Researcher: The target is a winged helix DNA-binding protein from Microbispora: MSIDPPGFELPLRLFLGFRVLIDELHAELARQGHPHARPMHGFVMQAIGIEGTTAVELGRTLGVSKQAAGKTIETLERLGYVERARDPRDTRRKIVRLTPWGVDVLARSARIFDDLRARWAAVIGDERLRDLEADLRKVTPQDVFRLDVPGWFGA

The starting antibody Fv, numbered sequentially along each chain, is: VH: QVQLQQSGPRLVRPSQTLSLTCAISGDSLSGSIYILSWIRQSPSRGLEWLGRTLSSYPGNNDYAVSVKSRITVNPDTSRNQFTLQLNSVTPEDTALYYCARSGPGALIGLLHYWGQGTLVTVSS VL: QSALTQPASVSGSPGQSITISCTGTSSDVESLYGVSWYQQHPDKAPKVLLYDVSRRPSGVSSRFSGSKSGNTASLTISGLQAEDQADYHCSSLASNKKLVFGGGTKLTVL

The two are predicted to dock like this:
């Protein structure tokens, strides 16, 4: 006999699952020499990308103002993850780009998530984990992360 | 399979510029970020990291303090290679020089692929 | 002198296990961040054995293992073989993000 769990259980389990992965990522990043990296930093650096971007373009990608993007860039610059430069393809244009240290933290994050996924696969099963990921993709409308999610942060 | 092939002169006179090239085969420098490094080895100093650059960003360099004023490392993604220039050499720069590239993921502390080495002698 | 200290030489007999140490002796390397180990045979380029203290790239024998405790990292070679006779180098990322090598250890297989 199967009784459906309360509807609230679904967002609770997704949130707890996210927290487990992120907390373990950042604990391991701290051991690997990145103690001040935070989840938002990784998402923003992915949006900056290998070619770099401007504060205006970054704001558009993340759904935040140029000023908010600029504050995030300042934090990443202080941590040594990004730097300002002229765009080599258009020298009138100033961009923000990843430093080698920023590239390193992203590379380490990717490896740590692969390890975490492998540990979850050992518990859940390879096929079942792939099915879970595919099903989550069906119900999420966008791949693009946005920082201006209303209500998530108490709005 | 990824291979790094070095070229450049084996004898350089004091005060001149040492120039070496590292050509990569089996993989492309374009479209990905790789860390491209130069290391040298001598009996008196052992292995000595000289510096690095990124394959995707011109001028994104980090150099050892001991050579910082004299060294330049440049990517050349269109020729699938990168270079070392070391200015104003002295006999103390005599060493076996290696190029190296990161593996996938571009960890800056890991020298995954190495060139064959070039013994460079600085003497008059 | 290198801020990463290795013994100048170690020796062992075939089939034994040996350990090579790498100690960070200054504040900028004592945390031993991102320790890697390289094997170098005569007249050959170094070859990576381990990275991030204990991770082994594809194709490297499981006889090579690594660990870290305090300011000392260790490479252990189990089941010693004649072809393990080589120089072994440790490296670490210093606090200023520059790469530092140890002085190297010559392993002799008796």
């Amino acid at each position: 006999m199967s009784i459906d769990p309360p509807g609230f259980e679904l967002p609770l389990r997704l949130f707890l699952g996210f927290r487990v992965l992120i907390d373990e990522l950042h604990a391991e990043l701290a051991r690997q020499g990145h103690p001040h990296a935070r989840p938002m930093h990784g998402f923003v650096m992915q949006a900056i990308g290998i070619e770099g971007t401007t504060a205006v373009e970054l704001g558009r990608t993340l759904g935040v103002s140029k000023q908010a993007a600029g504050k995030t860039i300042e934090t990443l610059e202080r941590l040594g993850y990004v730097e300002r430069a002229r765009d080599p393809r258009d020298t009138r244009r100033k961009i923000v780009r990843l430093t080698p240290w920023g590239v390193d933290v992203l590379a380490r994050s990717a490896r740590i998530f692969d390890d975490l996924r492998a540990r979850w696969a050992a518990v859940i099963g390879d096929e079942r984990l792939r099915d879970l990921e595919a099903d989550l993709r069906k119900v999420t409308p966008q791949d693009v992360f946005r920082l201006d999610v209303p209500g998530w942060f108490g709005a | 399979q990824v291979q790094l092939q070095q070229s450049g002169p084996r004898l350089v006179r004091p005060s001149q510029t040492l120039s070496l090239t590292c050509a990569i085969s089996g993989d492309s420098l374009s479209g990905s970020i790789y860390i491209l490094s130069w290391i040298r080895q001598s009996p008196s100093r052992g292995l000595e990291w000289l510096g690095r650059t990124l394959s995707s960003y011109p001028g994104n360099n980090d150099y050892a303090v001991s050579v910082k004023s004299r060294i330049t490392v440049n990517p050349d993604t269109s020729r699938n290679q990168f270079t070392l220039q070391l200015n104003s050499v002295t006999p103390e720069d005599t060493a076996l020089y290696y190029c190296a590239r990161s593996g996938p993921g571009a960890l800056i502390g890991l020298l995954h692929y190495w060139g064959q080495g070039t013994l460079v002698t600085v003497s008059s | 002198q290198s801020a990463l200290t290795q013994p100048a030489s170690v020796s062992g007999s075939p089939g034994q296990s040996i350990t090579i140490s790498c100690t960070g002796t200054s504040s900028d390397v004592e945390s031993l961040y991102g320790v890697s180990w390289y094997q170098q045979h005569p007249d050959k380029a170094p070859k990576v054995l381990l990275y991030d203290v204990s991770r082994r790239p594809s194709g490297v024998s499981s006889r090579f293992s690594g660990s870290k405790s305090g300011n000392t990292a260790s490479l252990t070679i189990s089941g010693l073989q004649a072809e393990d006779q080589a120089d072994y180098h440790c490296s670490s990322l210093a606090s200023n993000k520059k790469l530092v090598f140890g002085g190297g250890t010559k392993l002799t297989v008796l």

Modeller: All structures and binding outcomes here are computed and would need checking by experiment.

Researcher: What does heavy Leu54Asp do to target engagement?

Modeller: It is predicted to weaken it. This CDR-H2 leucine rests against target Pro100. Aspartate has no reliable placement, but a charge probably suits that nonpolar ring poorly.

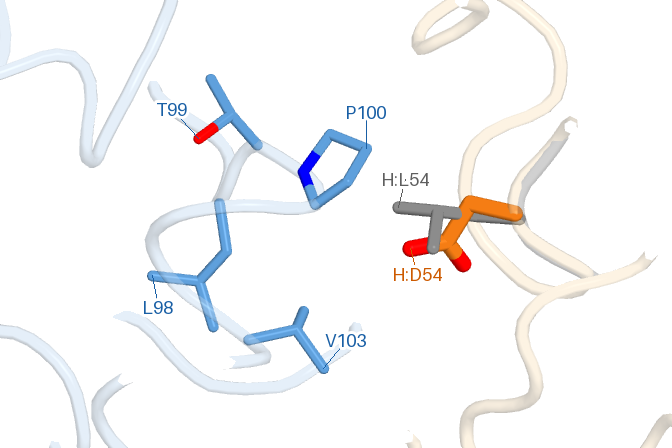
Heavy Leu54Asp overlaid on the earlier pose, with the old side chain gray, the new one orange, and target residues including Pro100 and Val103 blue. Here and below, any dashes link polar atoms that lie close in one sampled model; the text follows the consensus of the predictions, so the two can differ.

Researcher: Would light Lys97Phe raise or lower binding?

Modeller: Lower it, by prediction. The CDR-L3 lysine lies against target Trp101. An aromatic partner sounds plausible, but phenylalanine's position is uncertain, so the contacts leave the decline unexplained.

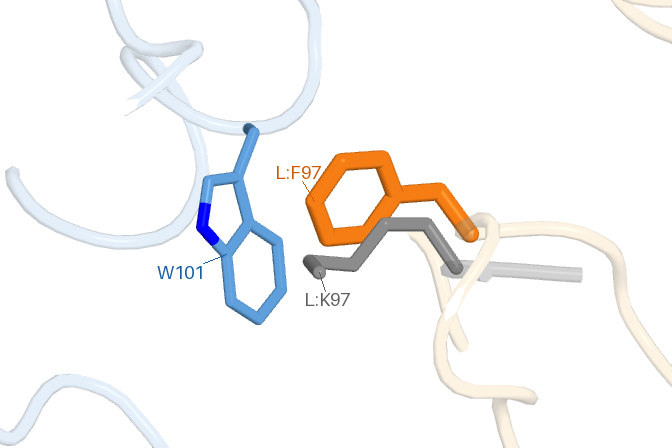
Light Lys97Phe beside target Trp101.

Researcher: Would I regret ordering heavy Tyr57Phe/Ala106Arg?

Modeller: Probably; predicted binding worsens. Heavy Tyr57 hydrogen-bonds to the backbone of target Ile50, while heavy Ala106 grazes target Val103, Asp104 and Ala107. Neither replacement is placed confidently. The missing hydroxyl or arginine's bulk could be responsible.

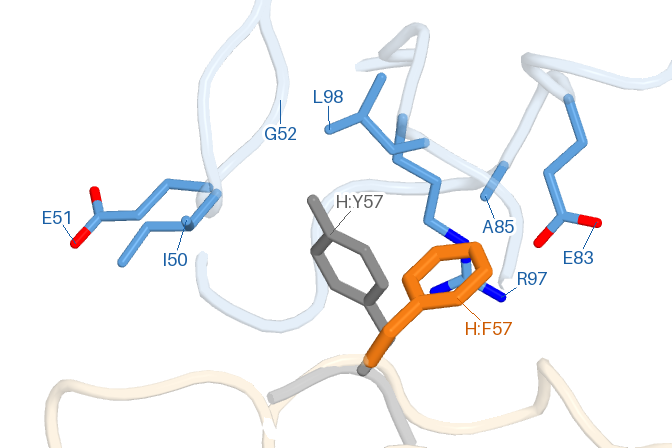
Heavy Tyr57Phe overlaid on the earlier pose, near target Ile50, Arg97 and Leu98.

Researcher: What would you anticipate from heavy Leu107Val/Ile108Tyr?

Modeller: A predicted decline. In CDR-H3, the leucine covers target Ala107, Arg108 and Arg111, and the isoleucine meets target Pro100, Trp101 and Asp104. Shortening one and enlarging the other may spoil the fit, though the mutant's geometry is unresolved.

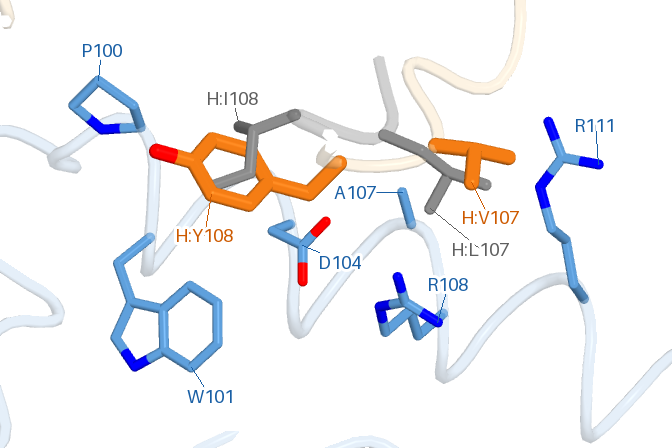
Heavy Leu107Val/Ile108Tyr overlaid on the earlier pose, near target Trp101, Asp104 and Arg108.

Researcher: Does heavy Pro104Trp make a weaker binder?

Modeller: Yes, weaker in the model. The proline's backbone hydrogen-bonds to target Arg111. Tryptophan has no dependable pose; perhaps proline's rigidity holds CDR-H3 in shape for that bond.

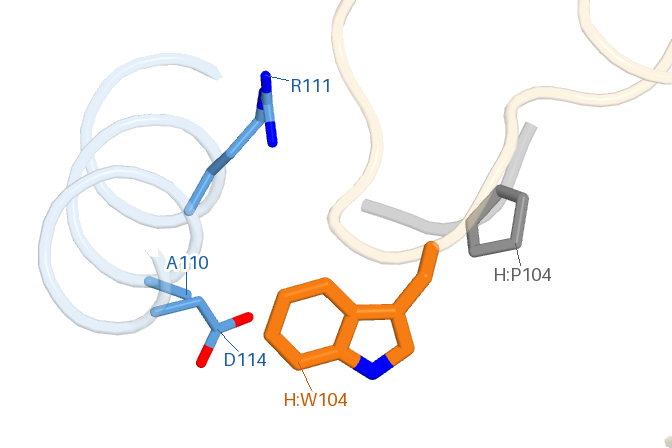
Heavy Pro104Trp with target Ala110, Arg111 and Asp114.

Researcher: How does heavy Asn60Arg/light Asp52Tyr affect engagement?

Modeller: Weaker engagement is expected. The asparagine hydrogen-bonds to the backbone of target Leu98, and the aspartate forms a salt bridge with target Arg108. The new contacts are uncertain. Tyrosine cannot keep that charge pairing, but either replacement could contribute.

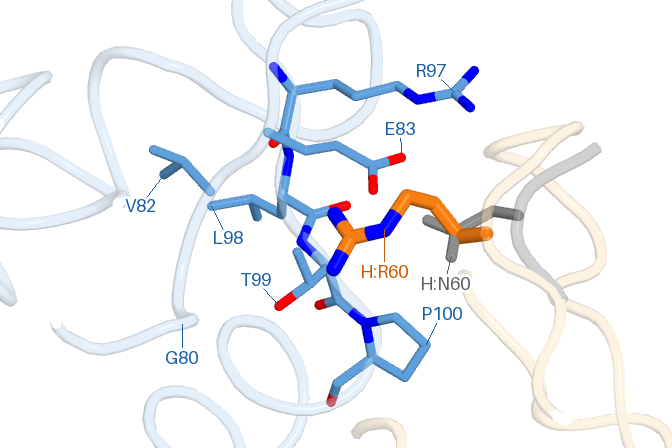
Heavy Asn60Arg overlaid on the earlier pose, near target Glu83, Leu98 and Pro100.

Researcher: Should heavy Gly31Leu/Leu107Tyr raise or lower binding?

Modeller: Lower it, the prediction says. The CDR-H1 glycine only brushes target Ile50, whereas heavy Leu107 sits against a target helix. Both replacements add bulk, possibly too much, but neither can be positioned reliably.

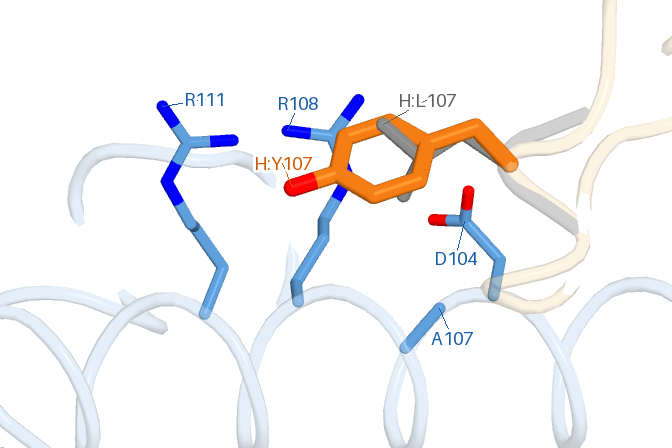
Heavy Leu107Tyr with target Ala107, Arg108 and Arg111.

Researcher: Is heavy Leu54Trp an order I'd regret?

Modeller: Probably; computed binding falls. Leucine's contact with target Pro100 gives way to an uncertain arrangement. Since aspartate also does worse, this position seems to prefer a nonpolar side chain of moderate size.

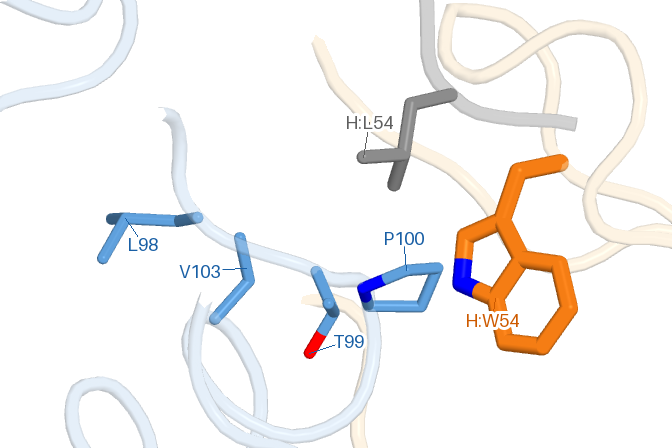
Heavy Leu54Trp with target Thr99, Pro100 and Val103.

Researcher: What outcome do you expect for heavy Asn60Ser?

Modeller: A predicted improvement. Asparagine touches target Pro100 and bonds to the backbone of target Leu98; serine instead hydrogen-bonds to target Glu83. A short hydroxyl side chain may suit that carboxylate well. This mutant becomes the working design.

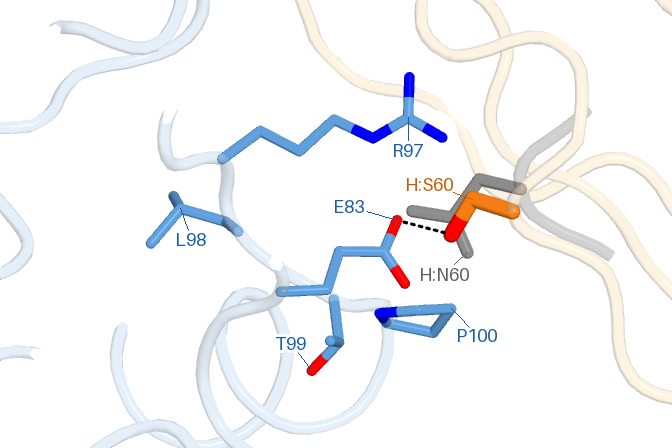
Heavy Asn60Ser with target Glu83, Leu98 and Pro100.

Researcher: Does heavy Leu54Gly/light Tyr51Gly weaken the working design?

Modeller: Yes, predicted binding is far weaker. Here the leucine contacts target Thr99 and Pro100, and the framework tyrosine leans on target Arg111. No clear pose emerges, but removing both side chains presumably strips packing from two separate patches.

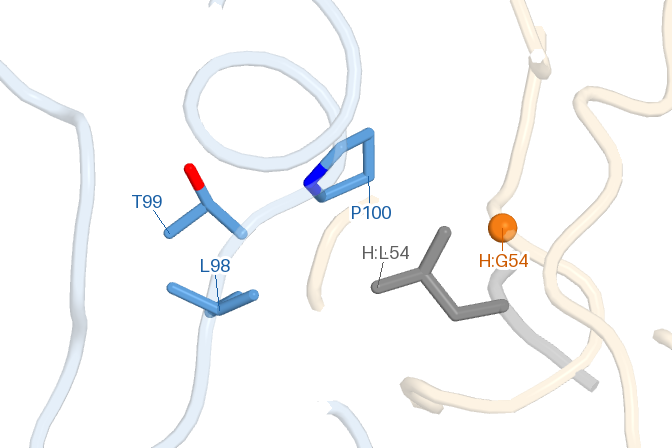
Heavy Leu54Gly with target Leu98, Thr99 and Pro100.

Researcher: Predict the consequence of heavy Ser56Leu.

Modeller: Engagement is expected to weaken. This CDR-H2 serine has no lasting target contact and leucine's placement is unclear, so the contacts offer no explanation.

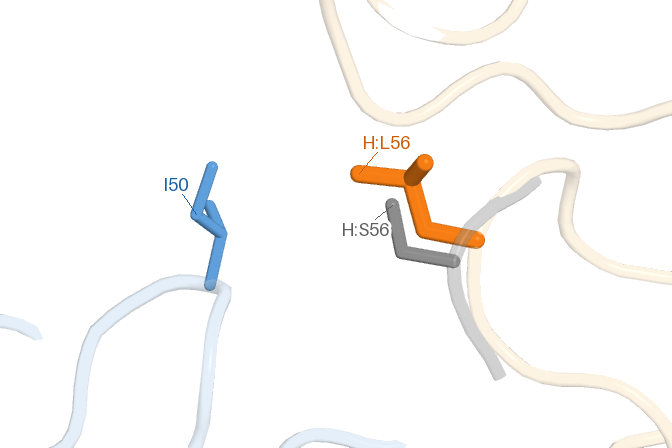
Heavy Ser56Leu with target Ile50.

Researcher: Relative to the working design, does heavy Ser60Leu raise or lower binding?

Modeller: It lowers predicted binding sharply. Leucine has no trustworthy pose, and its side chain cannot reproduce serine's hydrogen bond to target Glu83. That suggests a need for something small and polar here.

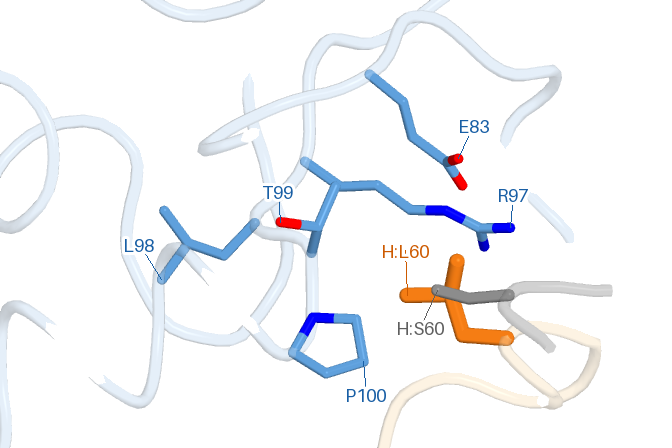
Heavy Ser60Leu with target Glu83, Arg97 and Leu98.

Researcher: Would I regret choosing heavy Tyr57Trp?

Modeller: Probably; modelled binding gets worse. Tryptophan keeps the bond to the target Ile50 backbone and still meets target Arg97, but its other packing shifts from target Ile50 and Leu98 to Glu51, Pro88 and Ile95. Heavy Ser60 loses its bond to target Glu83, and light Tyr33 loses a backbone bond to target Gln32 and packing against target Trp101. The larger ring may displace the wider interface.

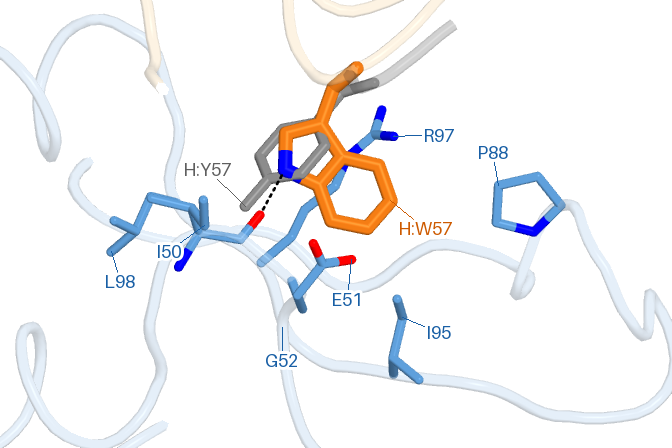
Heavy Tyr57Trp with target Ile50, Glu51, Pro88, Ile95 and Arg97.

Researcher: What would you anticipate with heavy Gly109Asp?

Modeller: An improvement in computed binding. The CDR-H3 glycine makes no consistent contact, while aspartate forms a salt bridge with target Arg108. That apparently outweighs the nearby negative charge of target Asp104 and the loss of light Tyr33's hydrogen bonds to target Gln32 and Arg108 and packing against target Trp101. The replacement joins the working design.

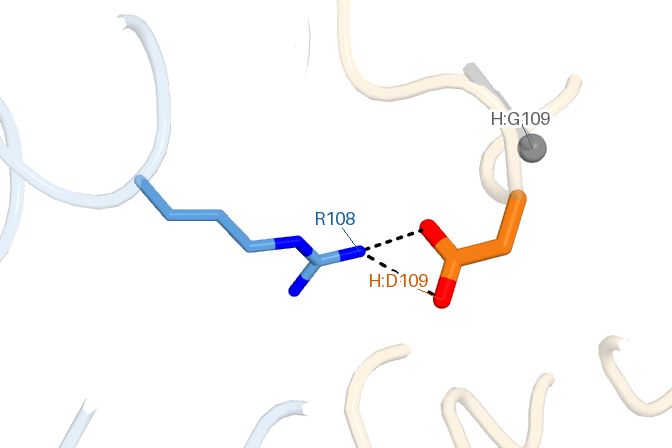
Heavy Gly109Asp beside target Arg108.

Researcher: Does heavy Leu54Asp/Gly105Lys make it a weaker binder?

Modeller: Yes, much weaker by prediction. The leucine nestles against target Pro100 and Val103, and the glycine skims target Val103 and Ala107. The mutant's pose is unsettled, but both replacements bring charge toward nonpolar surface. Lysine's share is unclear, because the single Leu54Asp mutant has a different background.

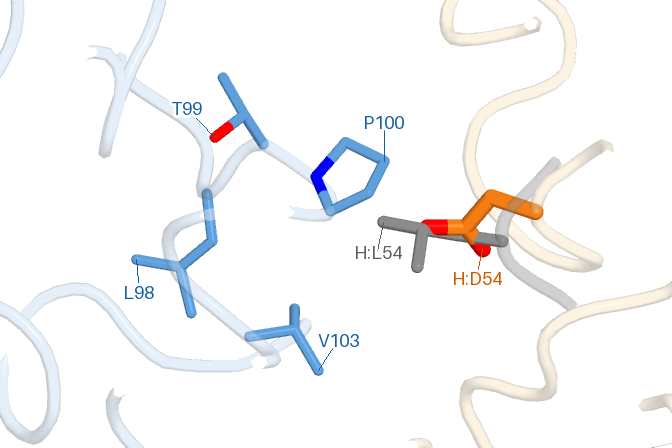
Heavy Leu54Asp with target Thr99, Pro100 and Val103.

Researcher: What does heavy Ala106Gly/light Lys98Asp mean for engagement?

Modeller: Stronger engagement is predicted, so both are kept. Glycine, like alanine, only grazes target Val103, Asp104 and Ala107, and light position 98 has no stable contact either way. Elsewhere, heavy Ile35 gains packing against target Pro100 and light Tyr33 against target Arg31, while light Leu93 leaves target Trp101. The binder may settle differently, but neither replacement can be credited alone.

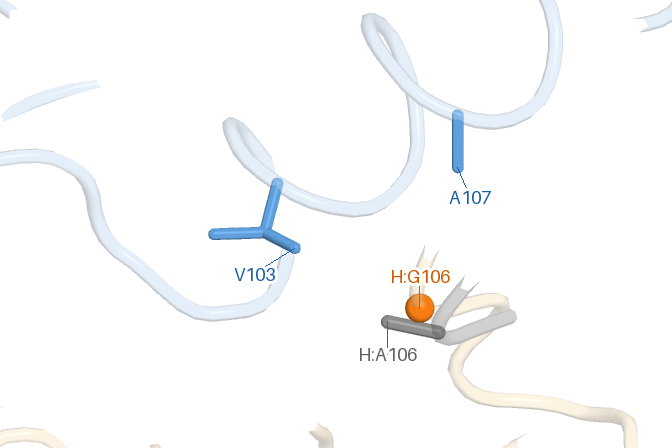
Heavy Ala106Gly with target Val103 and Ala107.

Researcher: Which design is best overall?

Modeller: The one carrying heavy Asn60Ser/Ala106Gly/Gly109Asp and light Lys98Asp. It is predicted to bind far better than the start, with moderate confidence in its interface: VH: QVQLQQSGPRLVRPSQTLSLTCAISGDSLSGSIYILSWIRQSPSRGLEWLGRTLSSYPGSNDYAVSVKSRITVNPDTSRNQFTLQLNSVTPEDTALYYCARSGPGGLIDLLHYWGQGTLVTVSS VL: QSALTQPASVSGSPGQSITISCTGTSSDVESLYGVSWYQQHPDKAPKVLLYDVSRRPSGVSSRFSGSKSGNTASLTISGLQAEDQADYHCSSLASNKDLVFGGGTKLTVL

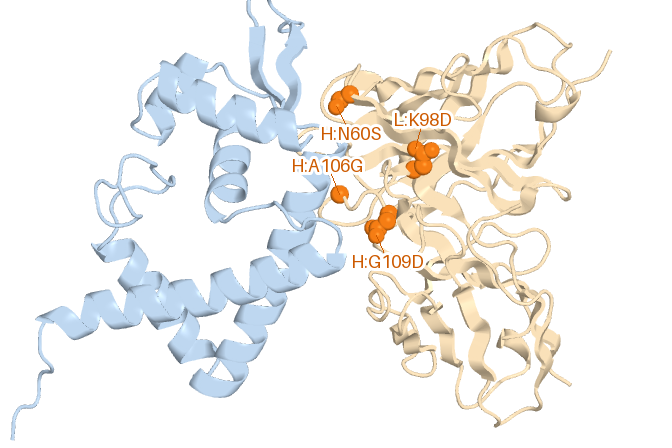
The final complex, with the target pale blue, the binder pale orange and side chains that differ from the start as orange spheres.

Researcher: What does this target want from a binder?

Modeller: The predictions favor medium-sized aliphatic side chains at heavy 54, 107 and 108, covering the target helix from Pro100 to Arg111. They favor tyrosine at heavy 57, which in the final model meets target Arg97 and bonds to the backbone of target Leu98, and serine at heavy 60 facing target Glu83. Heavy Pro104 and light Tyr51 engage target Arg111, and light Lys97 rests on target Trp101.

Complementary charges complete the modelled site: heavy Asp109 and light Asp52 pair with target Arg108, and light Arg55 with target Asp115. Heavy Gly106 and light Asp98 are supported only as a pair. The predictions argue against aspartate or tryptophan at heavy 54, leucine at heavy 56 or 60, and bigger aromatic side chains at heavy 57, heavy 104 or light 97.